# Fitting a nanobody to a GntR family regulator

The site on this target, a GntR family transcriptional regulator from Anaerotignum faecicola, poses a mixed chemical problem. Its helices display nonpolar side chains beside polar and charged ones, while a neighboring strand exposes backbone groups that need hydrogen bond partners. A binder has to cover the greasy surface without leaving polar groups buried and unpaired.

Target sequence: MAKNELDLQMEDYQYLPLRDVVFRTLRQAILRGELKPGERLMEIRLANQLGVSRTPIREAIRMLELDGLVIMVPRKGAQVARSRKKI

Starting nanobody (VHH): QVQLVESGGGLVQAGGSLRLSCAASGSISNLFAMGWYRQAPGKQRELVAVIFSTGFKLYADSVEGRSTISSDNAKNTVYLQLSSLKPEDTAVYYCNALRLDEDDPDVVPLYWGQGTQVTVSS

Computed backbone of the complex, before any changes:
């Protein structure tokens, strides 16, 4: 069991869905303040910065909203949440 | 297949500096990102820094202002410059690489190096 848990953890990092890579990248950028509270998440800009299409960006933004790190604001779109988030 | 070889680790006094290198070889034309992680004894592996093929960089909080990630594309090598080192930076540092698969763009093969030890004495 302990050996299998370690092997599973290593296998989890050998092949990743692209949306998970993007999600983890954007989450870290938010937590470090590189994407600031209230900052709009510009899909095309983020896609260009990471070298990916817009699809994994939109998927990652949805995952960030579910985690409370991003909110959807009418007429303005997705923004980094201004309040302290809960993980 | 991608092979990653780290170098540049060693023993250094607190306040000192080290430059870690990671040379990539093999099927490297589609590398999307390369990064550095570290693992201290009894702790989980954690991100230190990542650089994307576009030049975008991201750093962990614990090394912000004390590290610089860079690449030399002609040598297929990524560097991590660490400065103002602290004893808590003592860890095995691992290079990783993410490759985009043109046949399956939803999947990102991930490769790890063997690691290089950094030890910071007080």

All structures and changes in binding described here are computational predictions, and none has been checked by experiment. Residues are numbered sequentially along each chain, not by an antibody scheme.

In the starting model, the binder's CDR3 loop pairs with the target's strand through backbone hydrogen bonds. CDR1 and CDR2 cover the helical surface, and the binder's framework residues Asp61 and Glu64 form salt bridges with target Arg32. Each variant is made from the best design so far, called the reference, and compared with it. The starting nanobody is the first reference.

## 1. L110S

The prediction for L110S is affinity-reducing. In the reference, CDR3 residue Leu110 makes a backbone hydrogen bond with target Gln14 and rests against target Gln14 and Leu16. Serine could keep that bond but offers little nonpolar surface, so lost packing is the likely cost. The variant has no reliable modelled pose to confirm this.

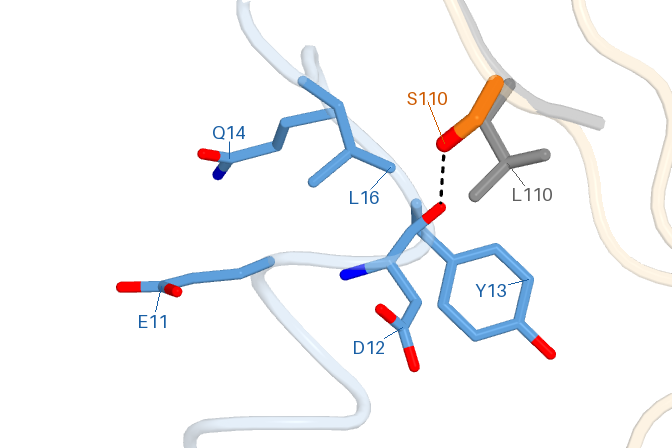
L110S beside target Tyr13, Gln14 and Leu16, with the old side chain in gray, the new one in orange and target residues in blue. Throughout, dashed lines are the polar contacts of just the one model drawn; a bond that most other predictions lack is treated as absent in the text.

## 2. F32L, F52V and L110V

The variant with F32L, F52V and L110V is predicted to perform far worse than the reference. In CDR1, Phe32 covers target Leu18 and Val52, and in CDR2, Phe52 covers target Thr25 and Leu50. Both shrink here, as does the binder's Leu110 on the strand. All the replacements are hydrophobic, which suggests that size and shape matter too, but the binding geometry is uncertain and no substitution can be singled out.

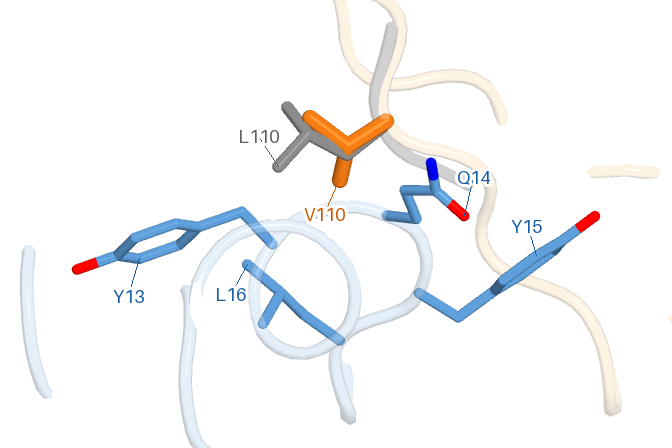
L110V, overlaid on the reference pose, near target Gln14, Tyr15 and Leu16.

## 3. L100S

L100S is expected to make the nanobody a much looser binder. Leu100, in CDR3, only grazes target Leu18 and Gly51, so its direct contacts do not explain so large a loss. The leucine may support the loop's shape or shelter nearby nonpolar surface, which a small polar serine would do poorly. The variant cannot be placed reliably enough to tell.

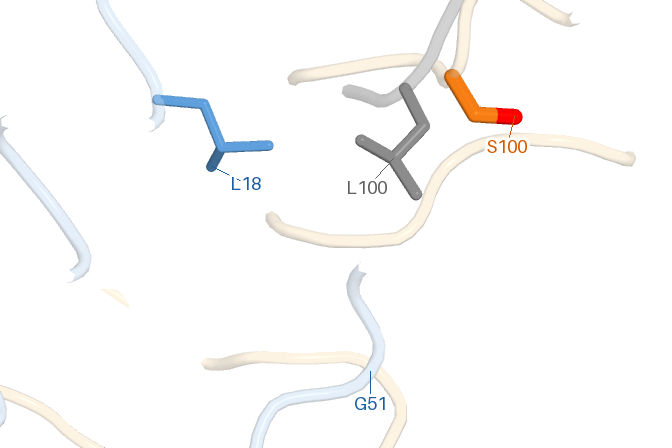
L100S near target Leu18 and Gly51.

## 4. F52L, Y59M and P109F

Together, F52L, Y59M and P109F leave the predicted hold on the target far looser. The binder loses the ring that lies on target Thr25 and Leu50, and a bulky phenylalanine replaces the CDR3 proline against target Tyr15. Tyr59, in CDR2, bonds to target Arg32 through its backbone, which methionine could also do. With no dependable pose, these effects cannot be separated.

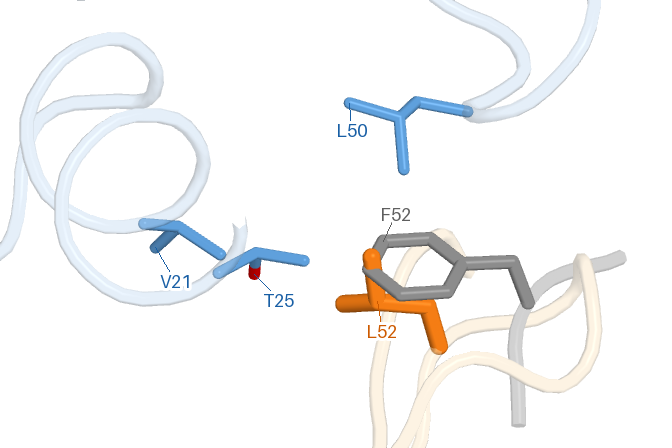
F52L among target Val21, Thr25 and Leu50.

## 5. D106N and L110S

The variant with D106N and L110S is predicted to lose affinity. Asp106, in CDR3, pairs backbone to backbone with target Leu18, a bond that does not require its charge. The new complex is poorly defined, but L110S is unfavorable alone and could account for the result. This says little about asparagine at binder position 106.

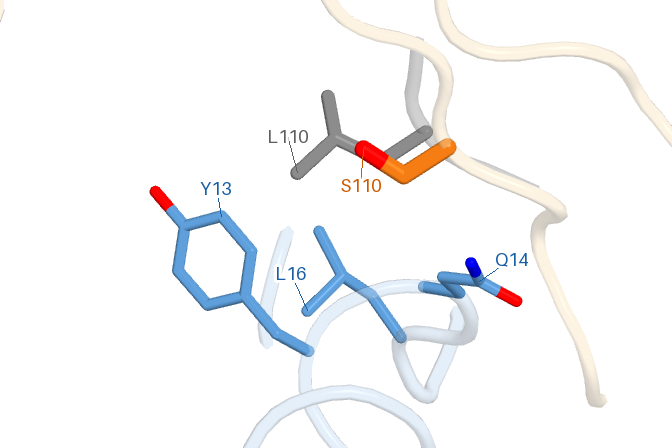
L110S alongside target Tyr13, Gln14 and Leu16.

## 6. V108I

The computed verdict on V108I is strongly affinity-reducing. Val108, in CDR3, bonds to the backbone of target Leu16 and fits its side chain against target Leu18 and Val21. Isoleucine adds just one methylene group, yet no convincing pose emerges. The space is probably already filled by valine, a reminder that a conservative substitution can be costly in a snug position.

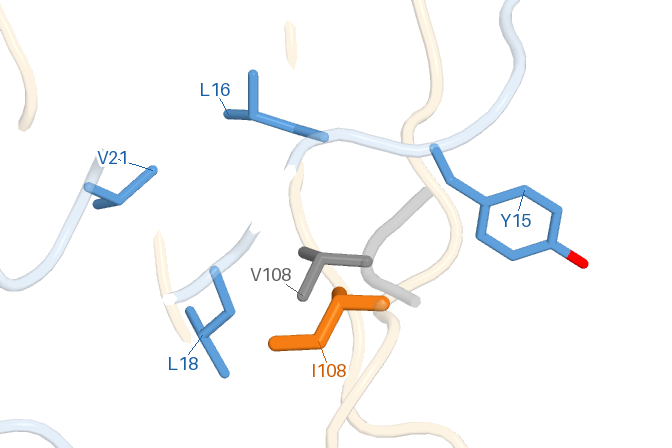
V108I with target Tyr15, Leu16, Leu18 and Val21.

## 7. F56T and V108R

With F56T and V108R, the variant is computed to fare far worse than the reference. Phe56, in CDR2, lies across target Gln49 and Leu50, and threonine would cover much less of them. Arginine brings a long, charged side chain to the nonpolar spot held by binder Val108. Either could explain the loss, and the model settles on no clear arrangement.

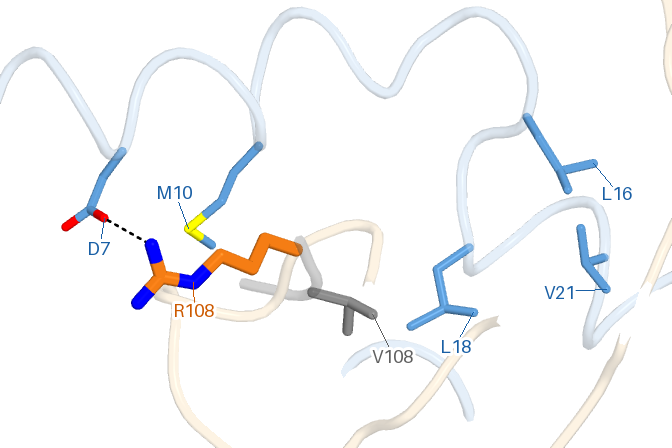
V108R near target Asp7, Met10, Leu16, Leu18 and Val21.

## 8. K57T

K57T is predicted to make the binder neither appreciably tighter nor looser. At this CDR2 position, neither lysine nor threonine keeps steady contact with the target, which probably explains why removing a charge matters so little. Elsewhere, the binder's framework Leu47 loses contact with target Gln28, at no evident net cost. The substitution is not kept.

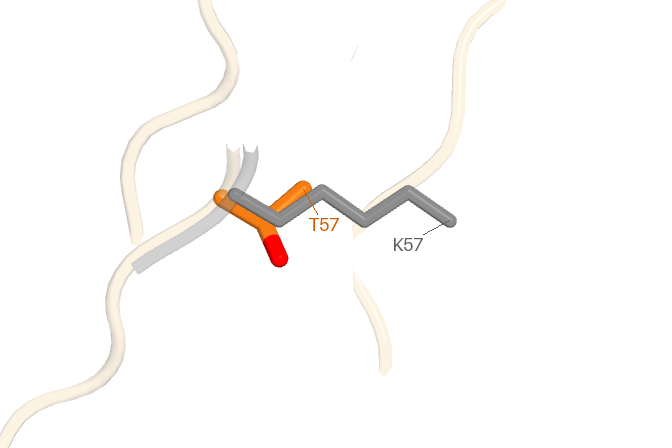
K57T, with no target residue near enough to be drawn.

## 9. F32R, F52S and D106N

F32R, F52S and D106N leave the modelled grip much weaker. The binder rings that cover target Leu18, Val52, Thr25 and Leu50 give way to a charged side chain and a small polar one, while CDR3 loses a negative charge. Burying arginine is costly and serine would leave a gap, so poorer nonpolar packing is a reasonable inference. The pose is uncertain, however, and the individual effects are unknown.

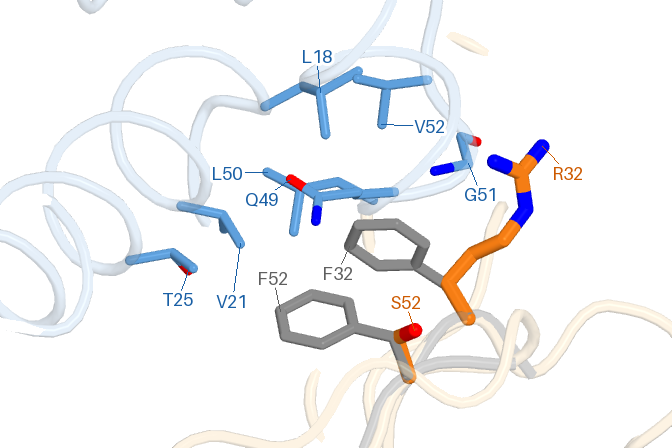
F32R and F52S, overlaid on the reference pose, near target Leu18, Thr25, Leu50 and Val52.

## 10. F56N

The F56N variant is expected to lose a great deal of affinity. This time the change at binder position 56 stands alone. Although no trustworthy pose results, the reference suggests a cause: short, polar asparagine cannot replace the broad face that phenylalanine lays over target Gln49 and Leu50.

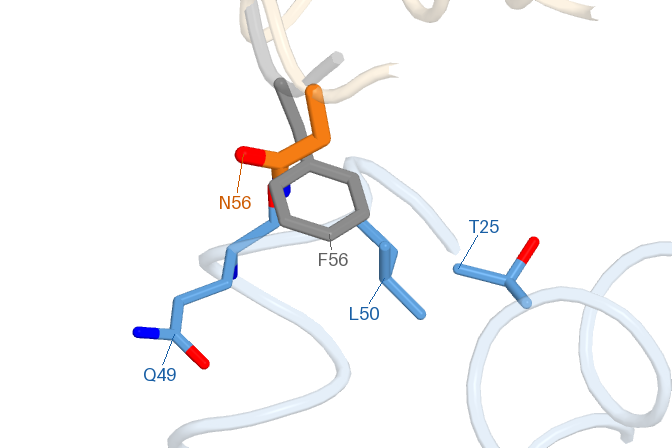
F56N beside target Thr25, Gln49 and Leu50.

## 11. F56L and P105F

The pair F56L and P105F is predicted to be strongly affinity-reducing. Leucine keeps binder position 56 nonpolar but gives up the flat ring. Pro105, in CDR3, only brushes target Leu18, although its rigidity may help shape the loop. Altered packing or altered loop shape could be responsible, and the complex is too uncertain to distinguish them.

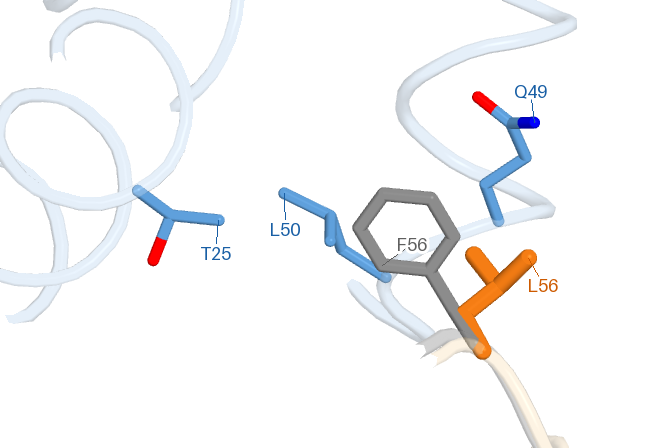
F56L, overlaid on the reference pose, beside target Thr25, Gln49 and Leu50.

## 12. F32Y, F56Y and D106G

The variant carrying F32Y, F56Y and D106G is modelled as performing far worse than the reference. Both tyrosines keep a ring and add a hydroxyl, which at binder position 32 may sit poorly beside target Leu18 and Val52. Glycine could loosen CDR3 where its backbone bonds to target Leu18. Without a secure pose, these remain possibilities. The starting nanobody is still the reference.

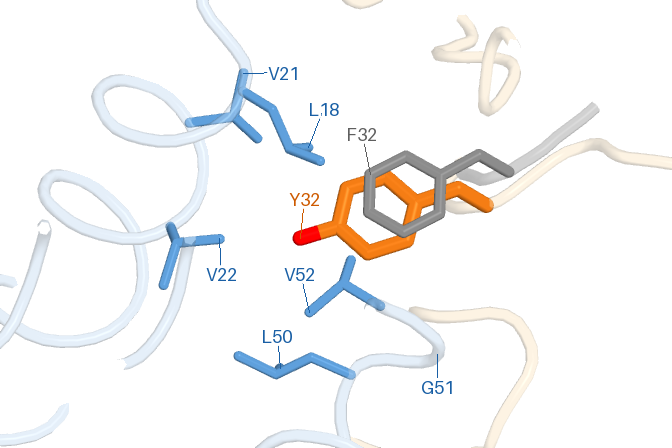
F32Y among target Leu18, Val21, Val22, Leu50 and Val52.

## 13. V107I and P109I

V107I and P109I are predicted to make the nanobody a much tighter binder. Both CDR3 positions lie against target Tyr15 before and after the change, and binder Leu100 now settles onto target Leu18.

Side chains alternate sides along a strand, so these two face away from binder Val108 and may have more room. Isoleucine offers more nonpolar surface and favors an extended backbone, which plausibly suits the pairing with the target's strand. The gain belongs to the pair, and both are carried into the new reference.

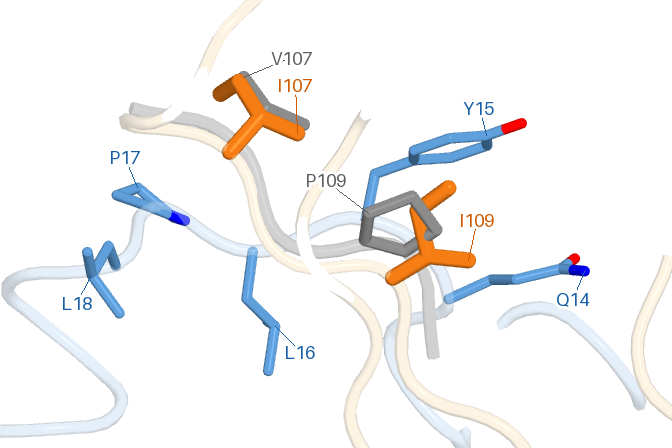
V107I and P109I along target Gln14, Tyr15, Leu16, Pro17 and Leu18.

## 14. S53R

S53R leaves the predicted hold tighter than that of the new reference. Neither serine nor arginine at this CDR2 position touches the target consistently, so contacts do not explain the gain. An effect on loop conformation or longer-range electrostatics is possible. Arg53 joins the reference.

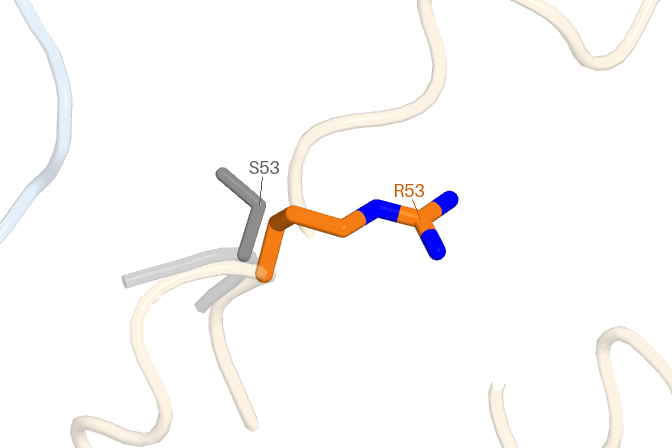
S53R, with no target residue close enough to appear.

## 15. F52M, Y59F and L110G

The variant with F52M, Y59F and L110G is computed to lose affinity sharply. Flexible methionine replaces the ring on target Thr25 and Leu50, and glycine removes the side chain that meets target Gln14 and Leu16. Binder position 59 loses a hydroxyl that its backbone bond to target Arg32 does not use. The pose is unresolved, but lost packing would agree with the L110S result. None of these substitutions is kept.

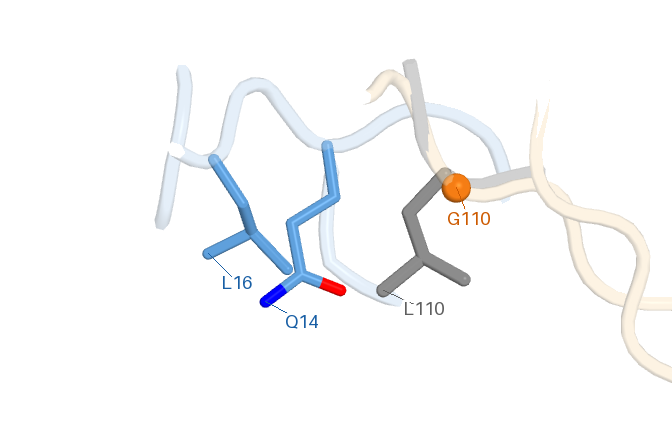
L110G next to target Gln14 and Leu16.

## 16. N30G, F56Y and L100F

The prediction for N30G, F56Y and L100F together is affinity-enhancing. Binder Tyr56 keeps the packing on target Gln49 and Leu50 and adds a hydrogen bond to target Glu34. Binder Phe100 reaches target Val52 as well as Leu18, and binder Leu98 gains contact with target Val21. Position 30, in CDR1, has no steady contact before or after.

The new bond and wider nonpolar coverage are plausible causes, though neither is tested alone. F56Y also appears in variant 12, so that loss probably reflects its companion substitutions or the earlier background. All three substitutions are kept.

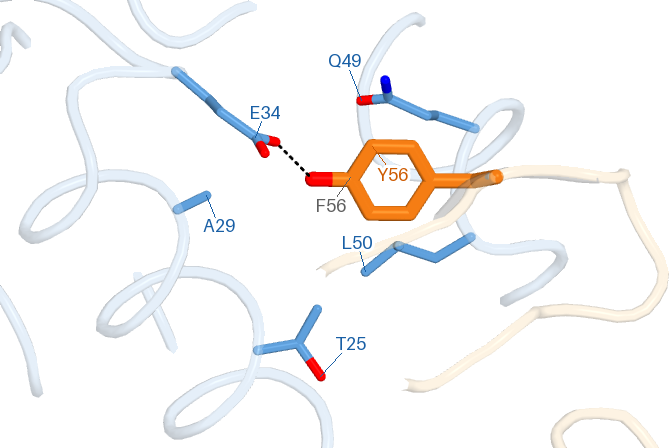
F56Y with target Thr25, Ala29, Glu34, Gln49 and Leu50.

## The resulting design

Variant 16 is the best design overall and is predicted to bind far better than the starting nanobody. It carries N30G, S53R, F56Y, L100F, V107I and P109I, and its interface is modelled with confidence.

Final sequence: QVQLVESGGGLVQAGGSLRLSCAASGSISGLFAMGWYRQAPGKQRELVAVIFRTGYKLYADSVEGRSTISSDNAKNTVYLQLSSLKPEDTAVYYCNALRFDEDDPDIVILYWGQGTQVTVSS

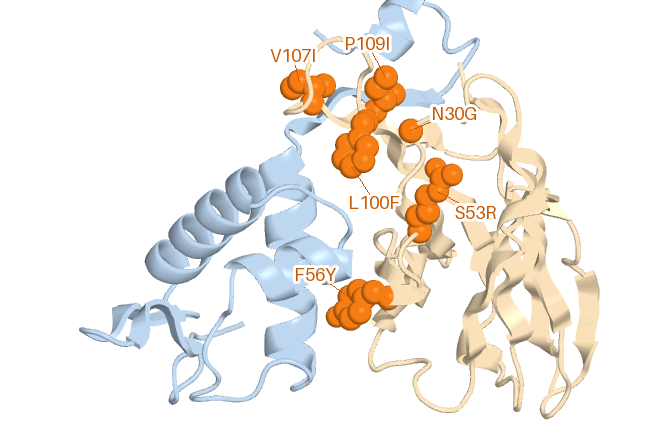
The whole final complex, with the target in pale blue, the binder in pale orange and the side chains that differ from the start as orange spheres.

## What this target wants from a binder

The predictions favor a CDR3 that runs along the target's strand, with binder Asp106, Val108, Leu110 and the following framework residue Trp112 bonding to the backbones of target Leu18, Leu16, Gln14 and Asp12, respectively. In the binder, they prefer valine at 108, leucine at 110, and a pair of isoleucines at 107 and 109 against target Tyr15.

Over the helices, they favor broad nonpolar side chains: phenylalanine at binder positions 32 and 52, leucine or phenylalanine at 100, and an aromatic ring at 56, where tyrosine can also reach target Glu34. Binder Leu58 and the salt bridges to target Arg32 persist in the final model but are untested by substitution. Arginine is favored at binder position 53 for reasons the contacts do not reveal.

The clearest things to avoid, according to the predictions, are small polar residues at binder positions 56, 100 and 110, and extra bulk at 108. Every variant that replaces binder Phe32 or Phe52 also fares much worse, though always alongside other substitutions, so keeping those rings is the cautious choice.